# Minibinder design against a Stappiaceae gene transfer agent family protein

The target was a gene transfer agent family protein from Stappiaceae.

Target sequence: MMRPANKTRGEVALKLGTHDLILCAEMARIEQLEEATGGMNLVALIAALQGRKMSTVKAALICLCIEGDAEKAWSAQFPGVTHVIPAAEAVLAALVPGDEPGEADAGAENG

Starting binder sequence: SEEALFRSRRYRRIFIRTAAEFLEQFSPEIMGDDDRAFRLFLRLFRRNFPGGSEEEGRVFFRYFKRQFYEAFG

This is the structural model for those sequences.
């Protein structure tokens, strides 16, 4: 059973077909995403996600997924427009979380 | 102190939020007018970081512009 997403930490729940995922834009995962896209800088990544570029959405889904199997969800036998839009929305929501700024992410991680 | 600003997870997240909102609202006309682009960016930056100074906003905007033109220029 999938745990609920912690929205105050910037976690985003996403359901793709029968697959339940939780995404979170931890810094190490953002760095991994930049590498996975061949060095796209952060502004380029944001613009590509807003434009629903499939290769970027897929890479971001896999890199930001902290719960669930994003590769299996994406590779489920019908890669289509129906997966790109909700995945892109969830990835962007994870990168730009809602209006809850004063939580664990705002706290000093090292302090 | 551009490097110092981006060592913070908090500042990087503020940057990402501000950049994403700016890209949603920007038009080619705005990018050609540096003063208008900065004023839009600063408004969004302050919404995402109410304690942020104009100087901090300009540093973030300069960094954003550099990345934008590297990617799309």
């Amino acid at each position: 059973m999938m745990r609920p997403a912690n929205k105050t930490r910037g976690e985003v729940a996403l359901k793709l077909g029968t697959h339940d995922l939780i995404l979170c834009a931890e810094m190490a995962r953002i760095e991994q995403l930049e590498e996975a896209t061949g060095g796209m800088n952060l502004v380029a990544l944001i613009a590509a996600l807003q434009g629903r570029k499939m290769s970027t959405v897929k890479a971001a889904l896999i890199c930001l997924c902290i719960e669930g199997d994003a590769e299996k969800a994406w590779s489920a036998q019908f890669p289509g427009v129906t997966h790109v839009i909700p995945a892109a929305e969830a990835v962007l929501a994870a990168l730009v979380p809602g209006d809850e700024p004063g939580e664990a992410d705002a706290g000093a991680e090292n302090g | 102190s551009e490097e110092a600003l981006f060592r913070s997870r908090r500042y990087r997240r503020i940057f990402i939020r501000t950049a994403a909102e700016f890209l949603e609202q920007f038009s080619p006309e705005i990018m050609g007018d540096d003063d208008r682009a900065f004023r839009l960016f600063l408004r969004l930056f302050r919404r995402n970081f109410p304690g942020g100074s104009e100087e901090e906003g300009r540093v973030f905007f300069r960094y954003f512009k550099r990345q934008f033109y590297e990617a799309f220029g």

Every structure here, and every gain, loss or tie in binding, is a computational estimate rather than a measurement.

## 1. R12H

The replacement R12H was a predicted improvement on the starting design and was carried forward. In the binder's second helix, His12 rested against target Met27, as Arg12 had. Elsewhere, binder Gln67 gained a hydrogen bond to the backbone of target Leu42, while binder Arg13 lost its salt bridge to target Asp105. A compact ring may have suited the nonpolar methionine better than a long, charged side chain did.

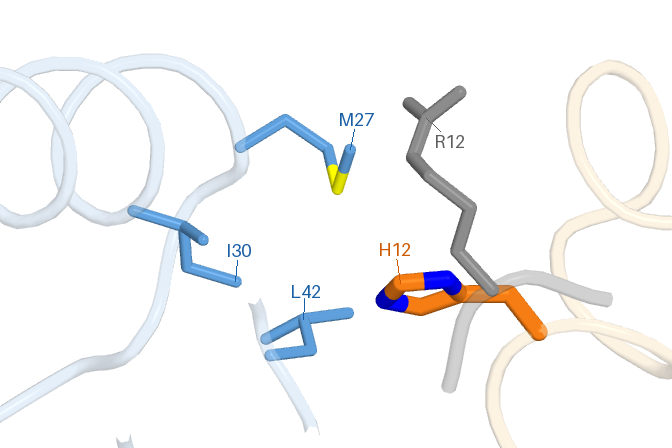
R12H beside target Met27, Ile30 and Leu42, with the old side chain in gray, the new one in orange and target residues in blue. These views use one predicted model apiece and draw its polar contacts as dashes; the text counts only contacts that most of the models share.

## 2. E56L

Following E56L, the binder was expected to hold the target about as tightly as the best design so far, and Glu56 stayed. Neither glutamate nor leucine at this fifth-helix position made lasting contact with the target. Binder Ile16 picked up packing against target Pro97, to no evident benefit.

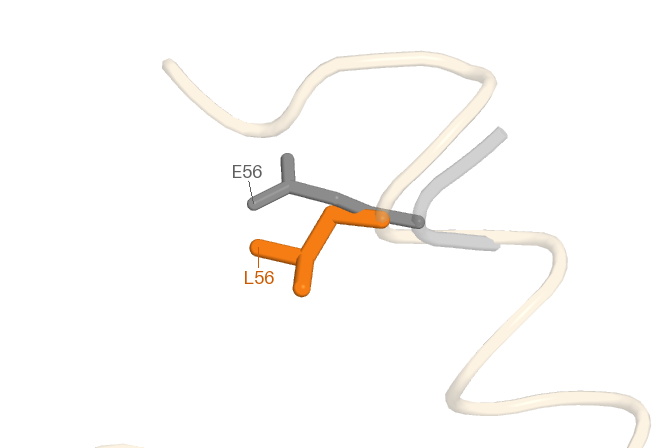
Close-up of E56L, with no target residue near enough to draw.

## 3. E24R

The computed effect of E24R on binding was unfavorable, and it was dropped. Glu24, in the binder's second helix, had only grazed target Gln50, whereas the longer arginine lay against it. However, binder Gln67 lost its hydrogen bond to the target's Leu42 backbone. The added packing apparently did not make up for that loss or for the reversal of charge.

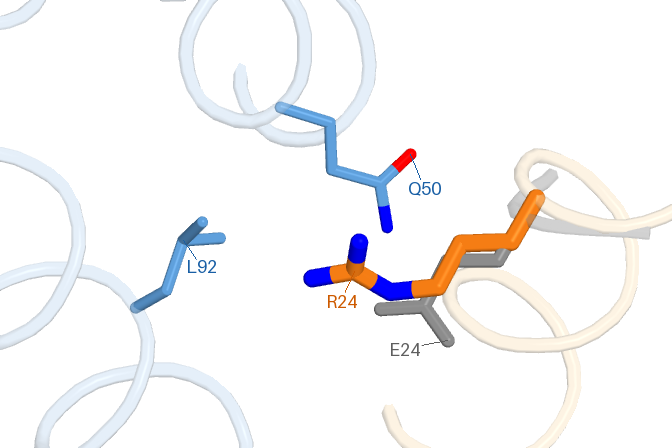
Close-up of E24R with target Gln50 and Leu92.

## 4. L5I

The binder bearing L5I underperformed the best design so far in the predictions, so Leu5 was retained. Neither side chain in this first-helix position engaged the target, yet the bond from binder Gln67 to target Leu42 disappeared. Isoleucine branches next to the backbone and suits helices less well than leucine, so the effect may have come through the binder's fold.

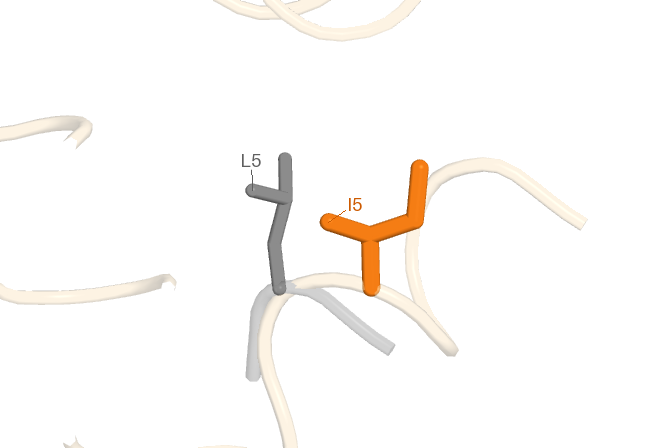
Close-up of L5I, with no target residue within drawing range.

## 5. G32A

Predicted affinity following G32A turned out essentially unchanged, and the replacement was not adopted. Position 32, in the binder's third helix, had no persistent target contact as glycine or alanine. The extra methyl group seemed to be tolerated without helping.

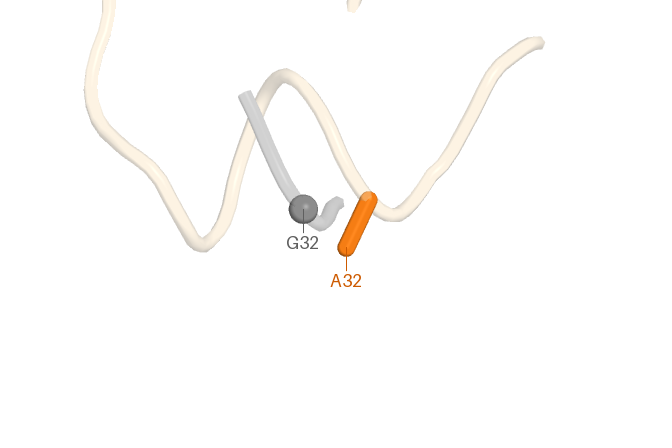
Close-up of G32A, with no target residue close enough to show.

## 6. A37G

The modelled effect of A37G, judged against the best design so far, was a large reduction in binding, and Ala37 stayed. This fourth-helix position made no stable target contact before or after, but binder Gln67 lost its hydrogen bonds to the backbone of target Leu42 and Val43. Glycine makes helices more flexible and may have loosened the framework that positioned Gln67.

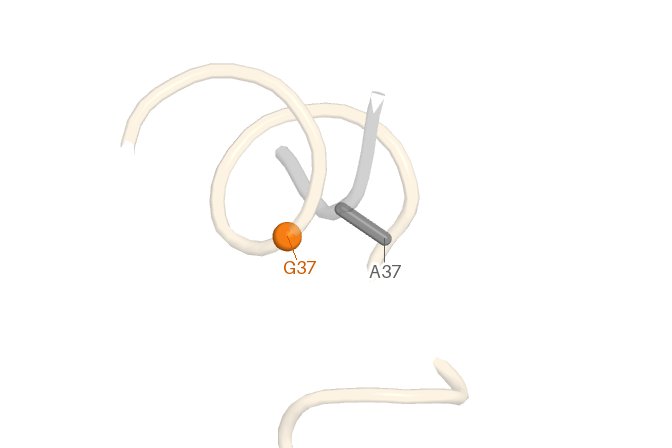
Close-up of A37G, with no target residue near enough to draw.

## 7. A19P

A19P was a severe predicted regression and was discarded. Ala19 had only brushed target Ile46, but it sat in the binder's second helix among residues that faced the target. With proline there, the complex could not be modelled reliably. Proline lacks the backbone hydrogen-bond donor that a helix needs and probably distorted this binding surface.

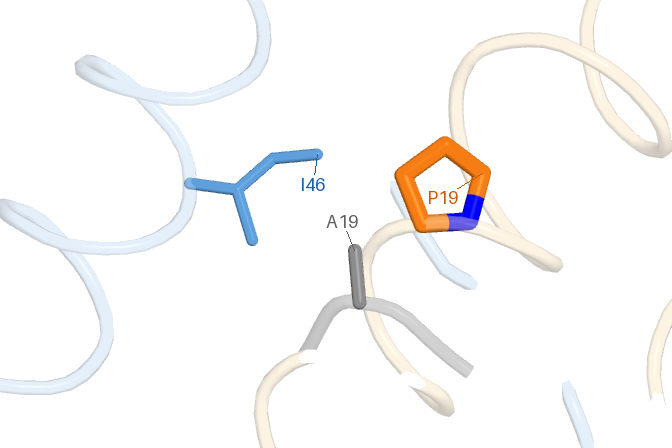
Close-up of A19P with target Ile46.

## 8. Q67V

Following Q67V, the binder was expected to bind far less tightly, so glutamine was kept. From the binder's fifth helix, Gln67 had packed against target Asn41 and Val43 and hydrogen-bonded to the backbone of Leu42 and Val43, while its own backbone bonded to Asn41. The valine variant had no dependable binding arrangement. Short and nonpolar, valine presumably could supply neither the reach nor the side-chain hydrogen bonds.

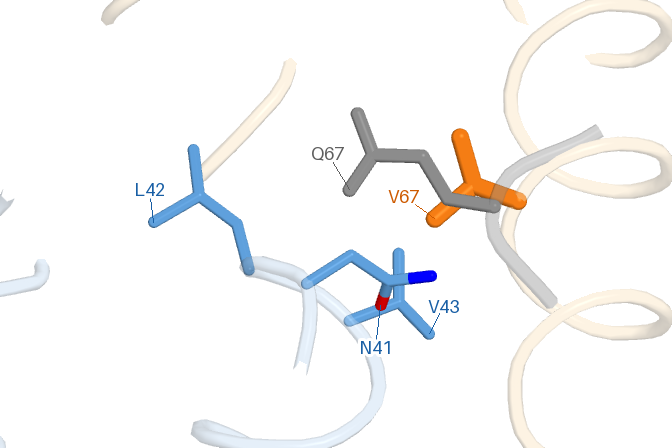
Close-up of Q67V with target Asn41, Leu42 and Val43.

## 9. L23H

The computed effect of L23H was strongly unfavorable, and Leu23 remained. This leucine in the binder's second helix had nestled against target Val43, Ile46 and Ala47, an entirely nonpolar patch. The histidine variant could not be placed on the target with confidence. Its polar ring likely fitted poorly on a patch whose side chains offered no hydrogen-bond partner.

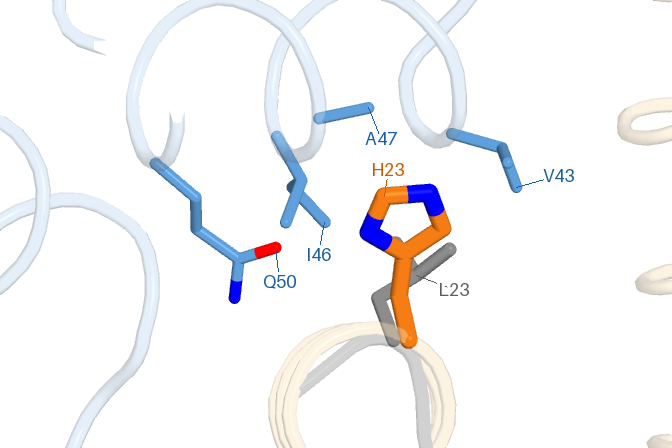
Close-up of L23H with target Val43, Ile46, Ala47 and Gln50.

## 10. H12M

The binder bearing H12M was predicted to fall short of the best design so far, so histidine stayed. Methionine gave up His12's packing against target Met27 and only skimmed target Leu42, and binder Gln67 lost its bond to the Leu42 backbone. Since both arginine and methionine fared worse here, the ring's shape may have mattered more than hydrophobicity alone.

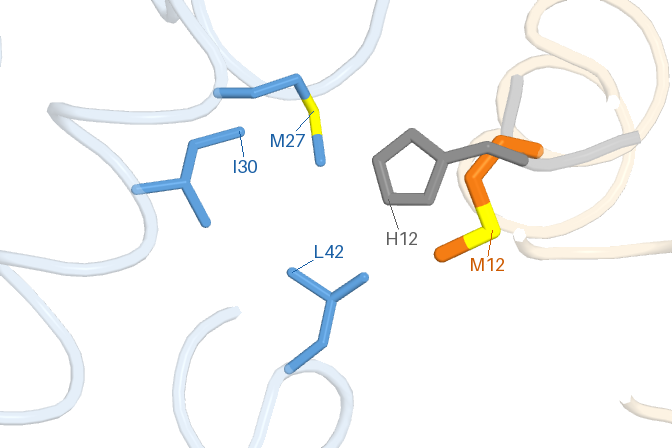
Close-up of H12M with target Met27, Ile30 and Leu42.

## 11. R13K

Modelled affinity following R13K came out about the same, and Arg13 was retained. In the binder's second helix, lysine reproduced arginine's packing against target Pro97 and its salt bridge to target Glu103. Either long, positive side chain seemed to suit this acidic stretch of the target.

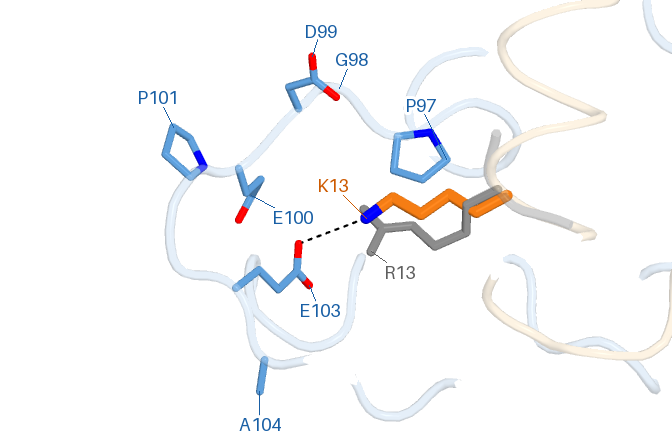
Close-up of R13K with target Pro97, Gly98, Asp99, Glu100, Pro101, Glu103 and Ala104.

## 12. F64L

The predicted effect of F64L was a steep drop in binding, and it was rejected. Leucine still touched target Val43 from the binder's fifth helix, as Phe64 had, and binder Ile16 gained contact with target Pro97. However, binder His12 lost target Met27, Leu23 lost target Ile46, and Gln67 lost its bond to target Leu42. Such scattered losses suggested that the larger aromatic ring had helped hold the whole binding face in position.

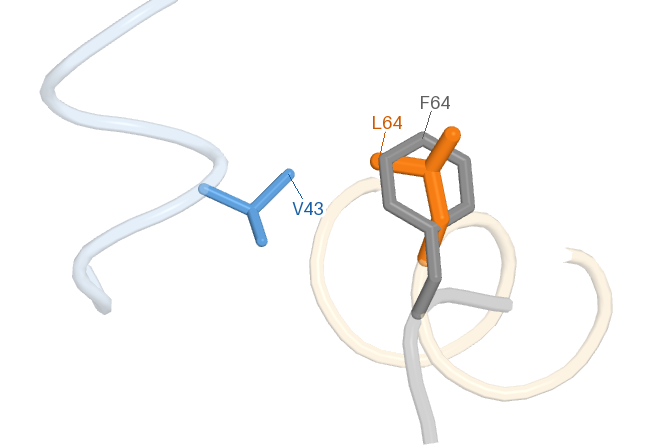
Close-up of F64L with target Val43.

## 13. F68W

F68W was a computed improvement on the best design so far and was carried forward alongside R12H. Trp68, in the binder's fifth helix, packed against target Val43 just as Phe68 had, so the contacts alone did not explain the gain. The broader indole ring may have covered the valine more fully or fitted better against its own binder neighbors.

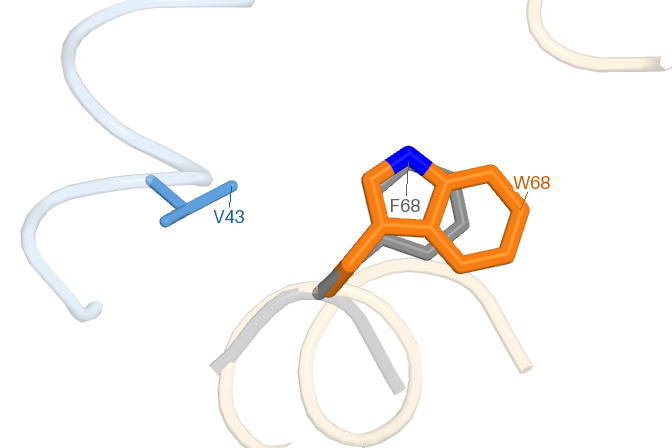
Close-up of F68W with target Val43.

## 14. Q67S

Following Q67S, the binder was expected to bind much more weakly, and Gln67 stayed. Serine preserved the bond from its own backbone to target Asn41 and still touched target Val43, but lost the packing on Asn41 and the hydrogen bonds to the Leu42 and Val43 backbone. Binder His12 also left target Met27 and Arg17 lost a salt bridge to target Asp99, although Phe72 gained contact with target Ala44. Serine was polar but probably too short to stand in for glutamine.

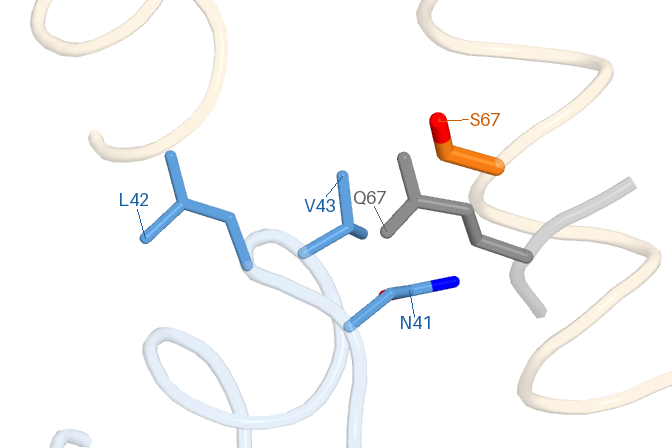
Close-up of Q67S with target Asn41, Leu42 and Val43.

## 15. F41L

The modelled effect of F41L was negligible, and binder Phe41 was left in place. Neither residue at this fourth-helix position held a contact with the target. Binder His12 gained packing against target Leu42 while Phe15 lost it against target Val43, shifts that may have offset each other.

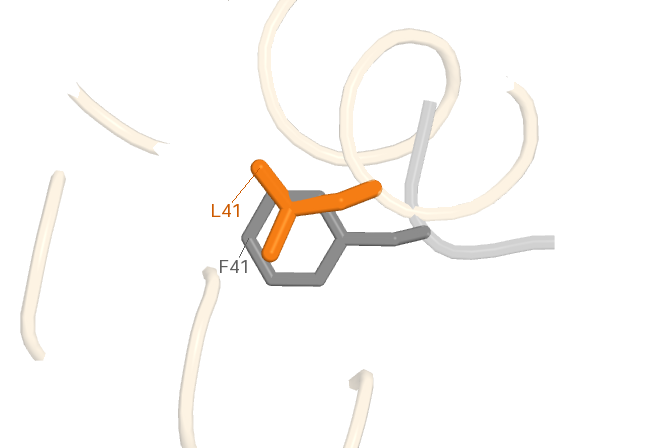
Close-up of F41L, with no target residue close enough to show.

## 16. Q67M

The binder bearing Q67M trailed the best design so far in the predictions and was set aside. Methionine kept the bond from its backbone to target Asn41 and lay against Asn41, Leu42 and Val43, but made none of glutamine's side-chain hydrogen bonds. Binder Phe15 also lost target Val43, and Arg17 lost target Pro97. The penalty was smaller than with valine or serine, suggesting that a long side chain recovered part of glutamine's contribution through packing.

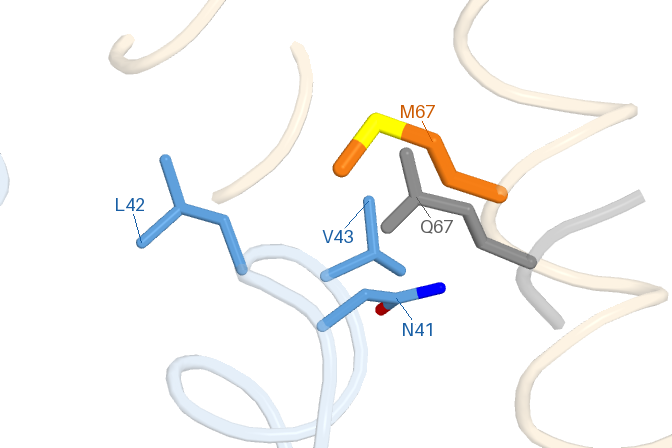
Close-up of Q67M with target Asn41, Leu42 and Val43.

## 17. Q67T

Predicted affinity following Q67T turned out far lower, and glutamine was kept. No trustworthy model of the complex emerged, so threonine's contacts could not be compared with those of Gln67 at target Asn41, Leu42 and Val43. Like valine, threonine is short and branches next to the backbone, and its hydroxyl apparently could not compensate.

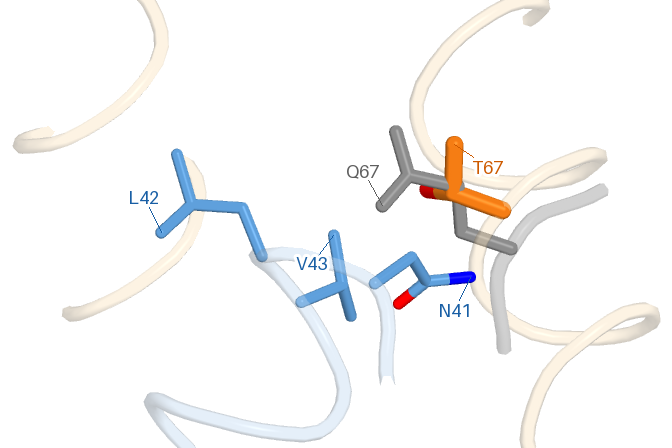
Close-up of Q67T with target Asn41, Leu42 and Val43.

## The best design overall

The design from round 13, carrying R12H and F68W, was the best overall. It was predicted to bind far better than the starting design, with a confidently modelled interface.

Final binder sequence: SEEALFRSRRYHRIFIRTAAEFLEQFSPEIMGDDDRAFRLFLRLFRRNFPGGSEEEGRVFFRYFKRQWYEAFG

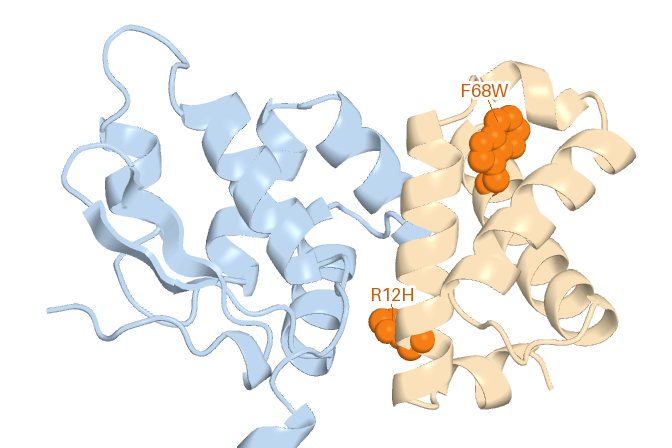
The whole final complex, with the target in pale blue, the binder in pale orange and side chains that differ from the start as orange spheres.

## What the predictions favored

The predictions favored nonpolar side chains from the binder's second and fifth helices over target Leu42, Val43, Ile46 and Ala47. Binder Phe15, Ile16, Leu23, Phe64 and Trp68 covered this patch, with Ala71 and Phe72 alongside. Large aromatic rings did best near target Val43: phenylalanine over leucine at binder position 64, and tryptophan over phenylalanine at 68. Position 23 preferred leucine to polar histidine.

Binder position 67 called for glutamine, apparently because it combined length with an amide that could bond to the target's Leu42 and Val43 backbone. Histidine was the best residue tried at binder position 12, against target Met27. Arginine and lysine served about equally at 13, and in the final model binder Arg13 and Arg17 paired with target Glu100 and Asp99, respectively.

The changes to avoid were short or nonpolar side chains at binder position 67, arginine at 24, and replacements likely to unsettle a helix: proline at 19, glycine at 37 and, less severely, isoleucine at 5. Even positions without steady target contact could lower predicted binding, and none of the replacements tried at such positions improved it.